Substitutions in a minibinder against a short chain dehydrogenase

The surface covered by the binder consisted of a strand near the start of the target chain, the loops at either end of that strand, and the helices flanking it. Much of it was hydrophobic, with charged residues around the rim. The target was a short chain dehydrogenase from the Terrabacteria group, possibly a single domain of the protein, and the binder was a 75-residue minibinder. Every structure and effect on binding described here was a computed estimate, and none was measured.

Target sequence: MYGTLDILVNNAGIMDNFEPAGDIEDDNWERIFAINTTSVMRATRKALPIFLEKQQGVIVNIASAGGLAGARAGAAYTASKHAVVGFTKNTGFMYALKGIRCNAIAPGGVETNIGTTMTNINKFGIGRTEPGMAVNPRMGKPEEIAKLALFLALDESSFVNGAVITADAGWTAY

Starting binder sequence: MRRLYRVRDGNSVISARFYRIGPNKFLFILTYESPDGSLTVVAVRRVPDYDEDEIEPLVEEGMEVFIKFVKDVRS

Folding the sequences together gives this model.
């Protein structure tokens, strides 16, 4: 029962500049995927031998509403978060018989205290997303996501595996 | 959250804390935060028989293992 690692939470993400596909620079694409997607794969790959040895482990990946919907950010961010969703489903299925669960949360907008300034925002791209932003009921608090992650990490959710759970106050439910 | 332990590794922060989830049920939570906040990796160990006298050995062992774990993720 006791081990060096029982639960892995991957919370990786940088936004793009709302760039539609035609305006993506290669360096930005690669950077977004390295952080949003490859880091999740690497941490999961590192944790899996530990989980497999003891036949027990839980992975919770923080994806995004942009991992399920197509127009909550630019194309690179959207693609990178969809990849996390696919990675989550595959990992949950592949290791289900080995005592391992892997689920994702797809948050909507969440309040942060850090004033990171995005520069070079693509005006066409952000304009295309504005109607969707306008119907957002509210921003969430970080603890609202953390509580859901905790539930998914603990035995109370033992039958949940390969799931992607939207946490956006209903923003994208239509 | 009970105790917070922090170690800097350059501009990155690695922290350890304990979180109570019930009577005699604790999580030992190790967190890596990249300098710009773009990457956070959380590794959790269950501590079903938590003993406050055992905190310091758990923190030292956990930090050593987690630092090595995160090193591979960052590359």
């Amino acid at each position: 029962m006791y081990g060096t690692l029982d639960i892995l939470v991957n919370n990786a993400g940088i936004m793009d500049n709302f760039e539609p596909a035609g305006d993506i620079e290669d360096d930005n694409w690669e950077r977004i995927f390295a952080i949003n997607t490859t880091s999740v794969m690497r941490a999961t790959r590192k944790a899996l031998p530990i989980f497999l040895e003891k036949q027990q482990g839980v992975i919770v990946n923080i994806a995004s509403a942009g991992g399920l919907a197509g127009a909550r950010a630019g194309a690179a961010y959207t693609a990178s978060k969809h990849a996390v969703v696919g990675f989550t489903k595959n990992t949950g299925f592949m290791y289900a018989l080995k005592g391992i669960r892997c689920n994702a949360i797809a948050p909507g907008g969440v309040e942060t205290n850090i004033g990171t300034t995005m520069t070079n925002i693509n005006k066409f791209g952000i304009g295309r997303t504005e109607p969707g932003m306008a119907v957002n009921p509210r921003m969430g608090k970080p603890e609202e996501i953390a509580k859901l992650a905790l539930f998914l990490a603990l035995d109370e959710s033992s039958f949940v595996n390969g799931a992607v759970i939207t946490a956006d106050a209903g923003w994208t439910a239509y | 959250m009970r105790r917070l332990y922090r170690v800097r590794d350059g501009n990155s922060v690695i922290s350890a804390r304990f979180y109570r989830i019930g009577p005699n049920k604790f999580l030992f939570i190790l967190t890596y935060e990249s300098p710009d906040g773009s990457l956070t990796v959380v590794a959790v160990r269950r501590v079903p028989d938590y003993d406050e006298d055992e905190i310091e050995p758990l923190v030292e062992e956990g930090m050593e293992v987690f630092i090595k774990f995160v090193k591979d993720v960052r590359s």

In the starting model, the binder's fourth strand ran alongside the target strand, and backbone hydrogen bonds joined binder Ser38, Thr40, Val42 and Val44 to the target between Asp6 and Gly13. On one side, the binder's helix laid Phe69, Asp72 and Val73 against the target helix bearing Arg42, Ala43, Lys46 and Ala47. On the other, binder Tyr19 and Ile21 met target Leu150 and Leu154. Each mutant was compared with the parent sequence, meaning the best design up to that point.

The first mutant combined R46N, L58E and D72E, and was predicted to be damaging. In the parent sequence, binder Arg46 formed a salt bridge with target Asp155 and hydrogen bonds with Asp6 and the backbone of Ala153. Binder Asp72 paired with target Lys46, and binder Leu58 grazed target Tyr2. The mutant could not be placed reliably on the target. A short, neutral asparagine could not have kept the arginine's salt bridge, but any of the substitutions might have contributed. The starting sequence remained the parent.

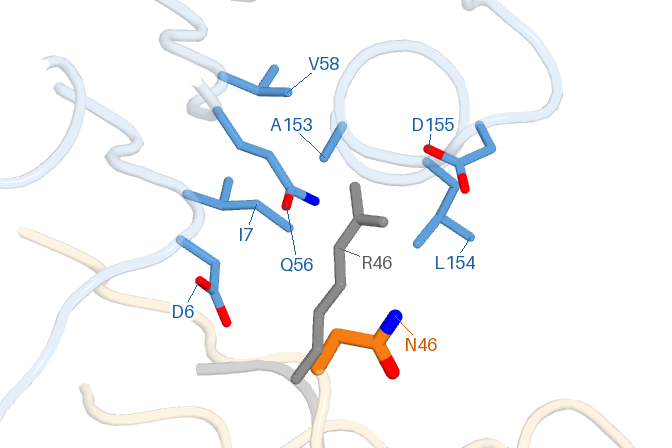
R46N near target Asp6, Ala153 and Asp155, with the old side chain in gray, the new one in orange and target residues in blue. In every panel, a dashed line is a polar contact in that particular model; the description keeps to bonds found in a majority of the models.

L39V was computed to be unfavorable. Binder Leu39, near the beginning of the fourth strand, had rested on target Ala12 and Ser39, and with valine the binding arrangement became uncertain. Valine is also hydrophobic but is a carbon shorter, so it may have failed to reach these small residues. Leucine was kept.

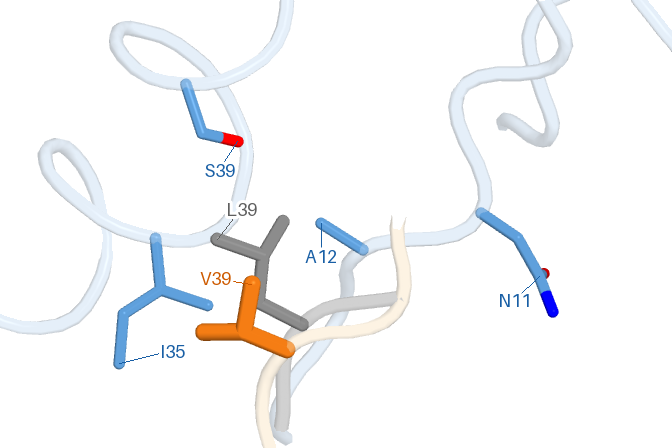
L39V beside target Ala12 and Ser39.

Farther along the strand, V44L was predicted to be damaging. Binder Val44 had made backbone hydrogen bonds with target Asp6 and Ile7 while its side chain lay against Ile7. The leucine mutant had no dependable position on the target and was dropped. Valine branches at the beta carbon, a shape that favors strands, whereas leucine branches one atom farther out and may have suited the pairing less well.

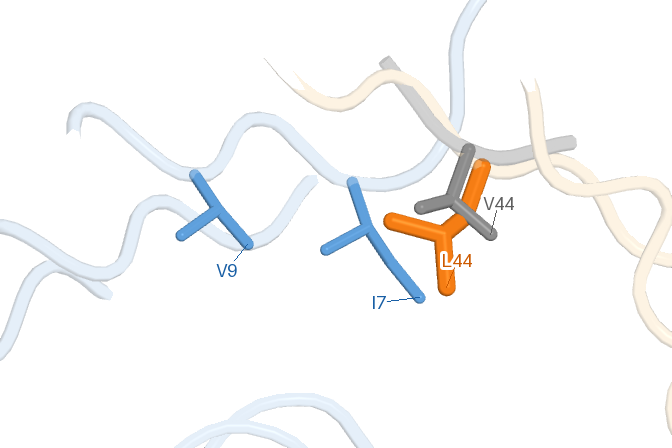
V44L beside target Ile7 and Val9.

The substitution T40I was predicted to be advantageous. Binder Thr40 had been hydrogen bonded to target Asn11 through the backbone. Isoleucine preserved that link and added side chain packing against Asn11. It keeps threonine's beta branch while replacing the hydroxyl with an ethyl group, so it probably covered more surface without disturbing the strand. This mutant became the parent sequence.

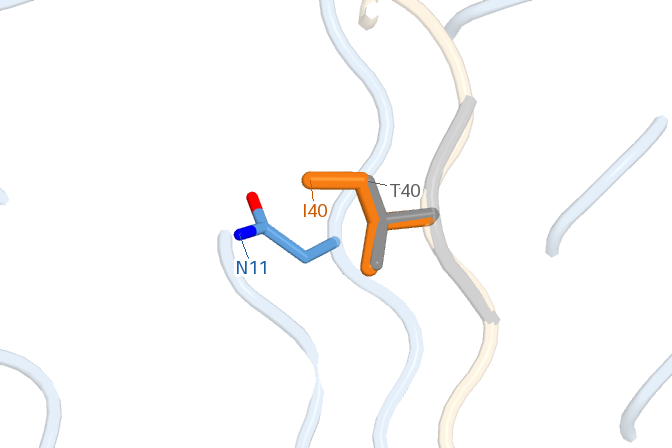
T40I beside target Asn11.

Together, L27F, F69L and D72N were predicted to be tolerated, with little net change. In the binder's third strand, Leu27 had only brushed target Leu150 and Leu154, whereas phenylalanine pressed against Ile7 and Leu154. In the helix, Leu69 kept the contacts of Phe69 with target Ala43 and Ala47 but lost Leu8 and Lys46. Binder Asn72 gave up the salt bridge to Lys46, and its backbone bonded to target Arg42. Elsewhere, binder Ala43 gained contact with target Leu5, and binder Ile40 lost its packing on Asn11. Gains and losses may have cancelled, and the parent sequence stayed as it was.

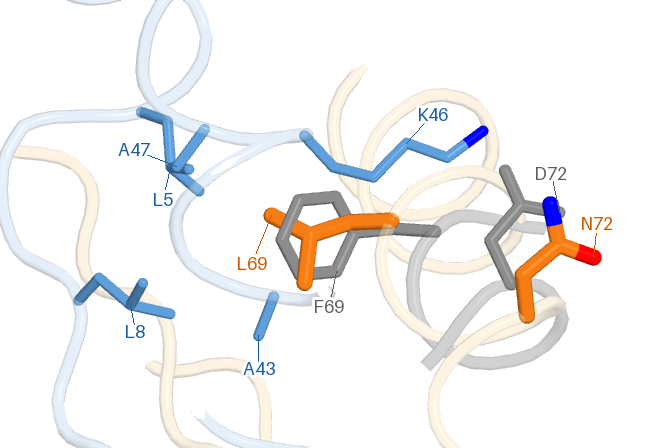
F69L and D72N near target Leu8, Ala43, Lys46 and Ala47.

V44I was computed to be favorable and was carried forward. Binder Ile44 made the same backbone bonds to target Asp6 and Ile7 as valine, with the same packing on Ile7, while the neighboring binder Arg45 gained contact with target Tyr2. The comparison with V44L was instructive because leucine and isoleucine are isomers. Their opposite outcomes suggested that extra bulk was useful here only when the beta branch was retained.

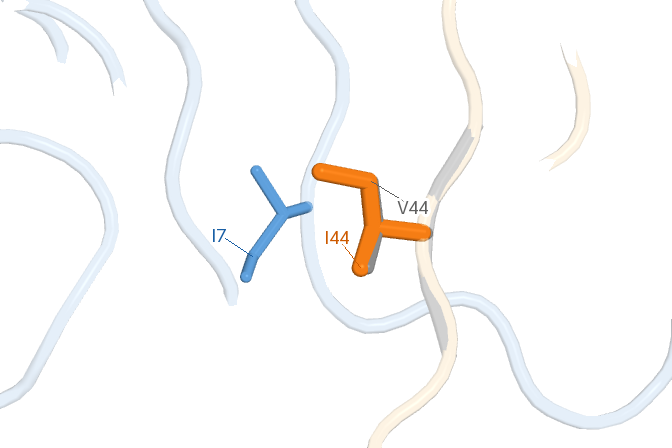
V44I beside target Ile7.

For L27A, the prediction was strongly damaging. Binder Leu27 had made only marginal contact with target Leu150 and Leu154, yet the alanine mutant yielded no trustworthy complex and was set aside. So slight a contact hardly explained the effect. Leucine may have filled space between the binder's sheet and the target, or supported the binder's own fold, roles that phenylalanine could also have played but a methyl group could not.

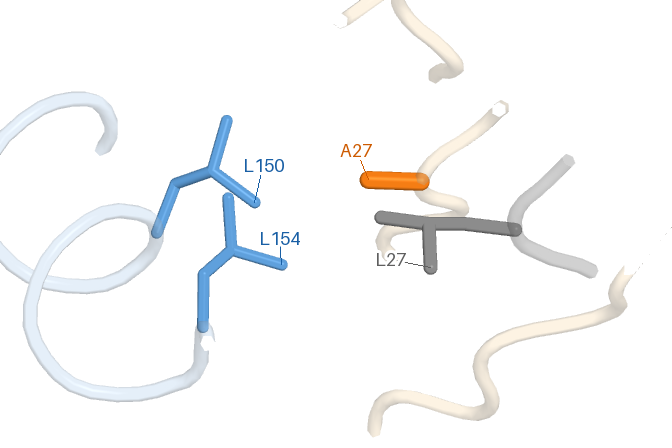
L27A near target Leu150 and Leu154.

The mutant carrying I21R, S38L and I40M was computed to be highly unfavorable. Binder Arg21 lay more fully against target Leu154 than isoleucine had. Binder Leu38 touched target Ile14, but the backbone bond from Ser38 to Gly13 was gone. Binder Met40 kept the backbone link to Asn11 without the side chain packing. Binder Arg45, Arg46 and Val73 also lost contacts with target Tyr2, Ala153 and Ser39, respectively. A frayed strand pairing and a charge beside a leucine were both plausible causes, but they could not be separated. None of these substitutions was kept.

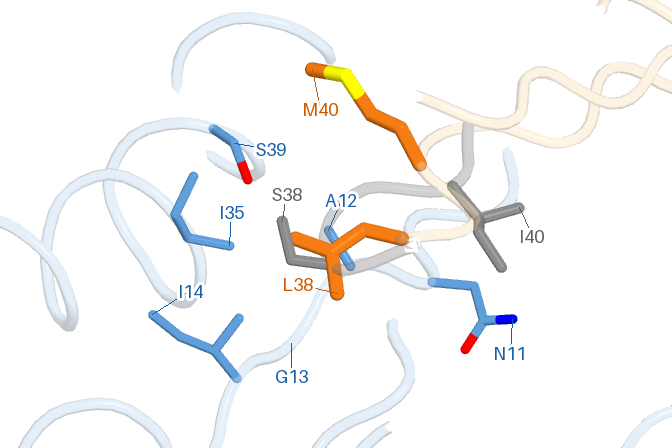
S38L and I40M near target Asn11, Gly13 and Ile14.

Y19V, in the binder's second strand, was predicted to be severely damaging and was rejected. Tyr19 had lightly touched target Leu150, whereas valine made no lasting contact with the target. The binder's helix appeared to shift as well, since Val73 exchanged target Ser39 for Lys46 and Ser75 lost its backbone bond to target Arg42. The large ring may have helped to seat the whole binder, although its direct contact was too small to account for the result.

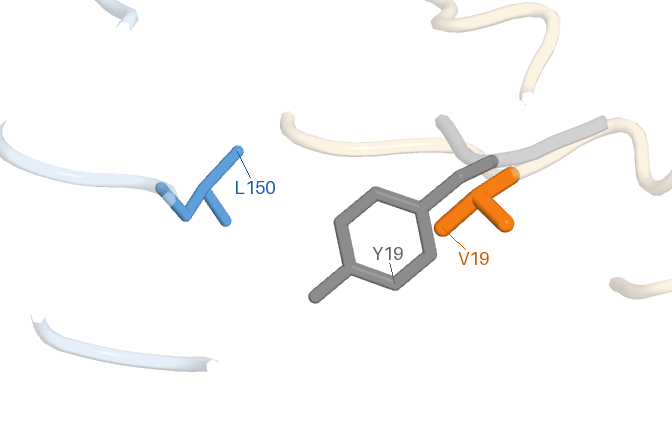
Y19V near target Leu150.

At the binder's C terminus, S75A was predicted to be tolerated. Ser75 had formed a backbone hydrogen bond with target Arg42, which alanine merely skimmed. Terminal residues are often mobile, and this exposed bond apparently mattered little. With nothing gained, serine stayed in the parent sequence.

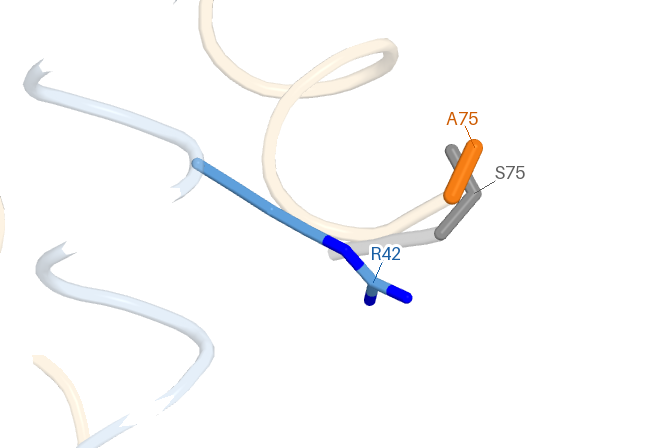
S75A beside target Arg42.

The pair V41L and V42I was predicted to be advantageous. Binder Val41 had been in slight contact with target Leu8 and Val9, and leucine instead lightly met Val9, Asn10 and Ala43. Binder Ile42 kept the backbone bonding and side chain packing that valine had made with target Val9, while binder Val73 lost target Ser39. The contacts changed too little to explain the gain, though slightly larger hydrophobic side chains may have filled the interface better. Neither substitution could be credited alone, and both entered the parent sequence.

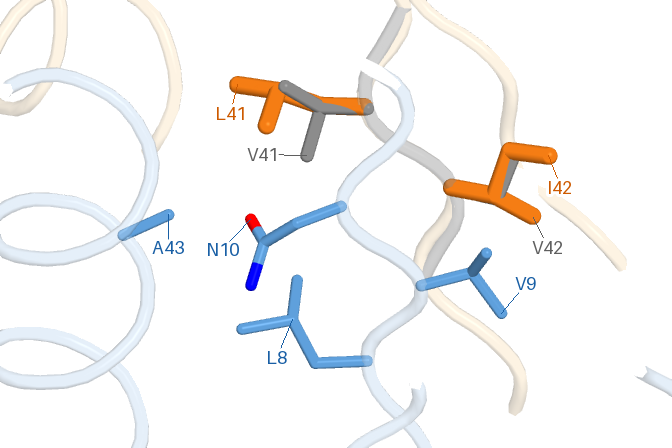
V42I and V41L near target Leu8, Val9, Asn10 and Ala43.

The combination of E61R, V65A and S75Q was computed to be favorable, and it too was adopted. In the binder's helix, Arg61 lay against target Tyr2, as glutamate had. Binder Val65 had grazed target Gly3, whereas the smaller alanine made contact with Tyr2. Binder Gln75 lost the backbone bond to target Arg42 and only brushed that residue. Alanine favors helices and may have let the tyrosine settle closer, and arginine can interact well with an aromatic ring, but the individual contributions were unknown.

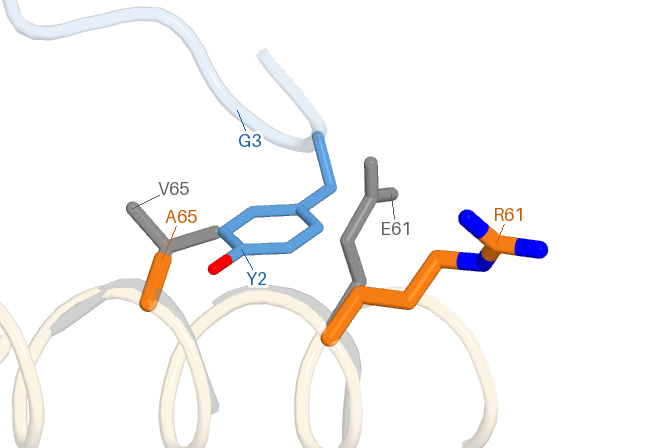
E61R and V65A beside target Tyr2 and Gly3.

I44D with R46V was predicted to be very damaging. Binder Ile44 had paired with target Asp6 and Ile7, and binder Arg46 had bonded to Asp6 and formed the salt bridge with Asp155. No convincing bound arrangement emerged for the mutant. Aspartate is a poor strand former and would have put a negative charge against Ile7, while valine removed the partner for the target's acidic residues. Either could have been enough, and the parent sequence was retained.

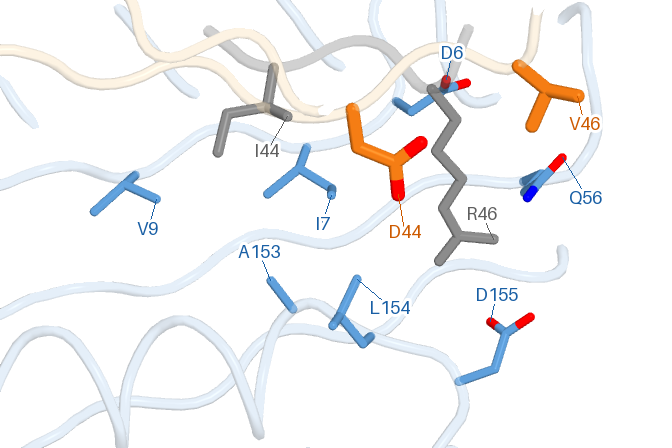
I44D and R46V, laid onto the earlier design's pose, near target Asp6, Ile7 and Asp155.

A mutant with P35E and V59G was computed to be unfavorable and was not adopted. Neither binder position touched the target consistently, before or after, although binder Tyr19 lost its packing on target Leu150 and binder Val73 gained target Lys46. The effect was probably indirect, since removing a loop proline and putting glycine in a helix can each loosen a fold.

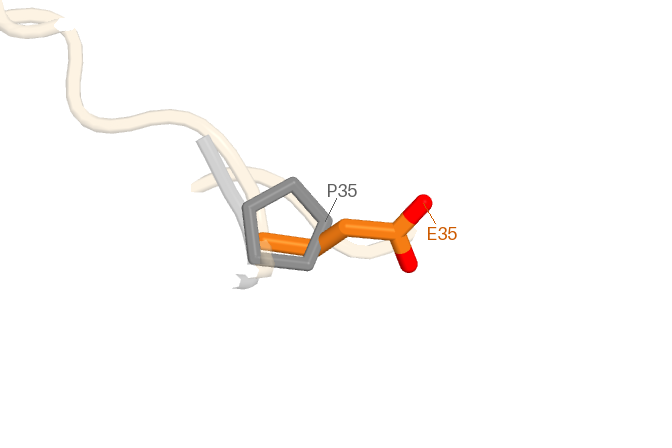
P35E, with no target residue close enough to be drawn.

On its own, D72E was predicted to be tolerated, leaving the parent sequence unchanged. Binder Glu72 packed against target Lys46 and formed a salt bridge with it, just as aspartate had. The flexible lysine presumably accommodated either length. This pointed to R46N or L58E as the likelier trouble in the first mutant, although the parent sequence had changed since then.

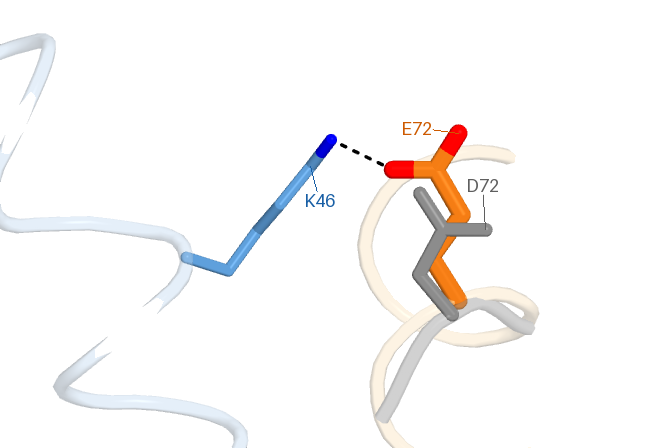
D72E beside target Lys46.

The best design overall carried T40I, V41L, V42I, V44I, E61R, V65A and S75Q. Its interface was modelled with confidence, and it was predicted to be far more favorable than the starting design.

Final binder sequence: MRRLYRVRDGNSVISARFYRIGPNKFLFILTYESPDGSLILIAIRRVPDYDEDEIEPLVERGMEAFIKFVKDVRQ

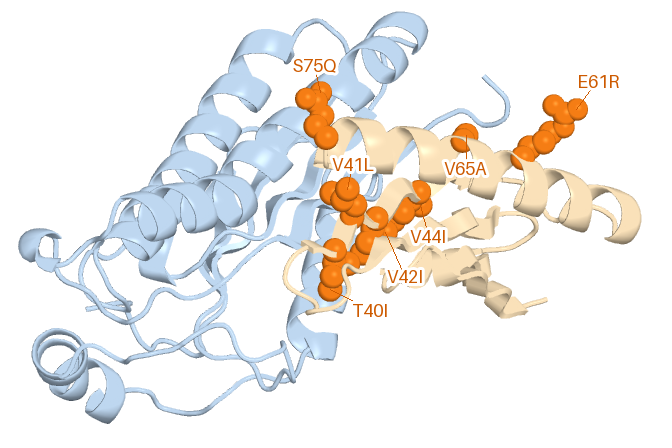
The final complex, with the target in pale blue, the binder in pale orange and the side chains that differ from the start as orange spheres.

The predictions favored a binder built around backbone pairing with the target from Asp6 to Gly13, with beta-branched, hydrophobic isoleucines at binder positions 40, 42 and 44 facing target Asn11, Val9 and Ile7. They favored keeping binder Leu39 against target Ala12, and bulky side chains at binder positions 19 and 27 near target Leu150 and Leu154. The best design also held Arg46 opposite target Asp6 and Asp155, Phe69 and Val73 against the target helix, and Arg61 and Ala65 by target Tyr2. Either acidic residue served at binder position 72 opposite target Lys46, and position 75 appeared permissive. The predictions argued against shrinking binder residues 19, 27 or 39 and against leucine at 44. Less certainly, because the evidence came from combined substitutions, they discouraged a charge at 44, the loss of Arg46 or the backbone bond at 38, and changes likely to loosen the binder's own fold.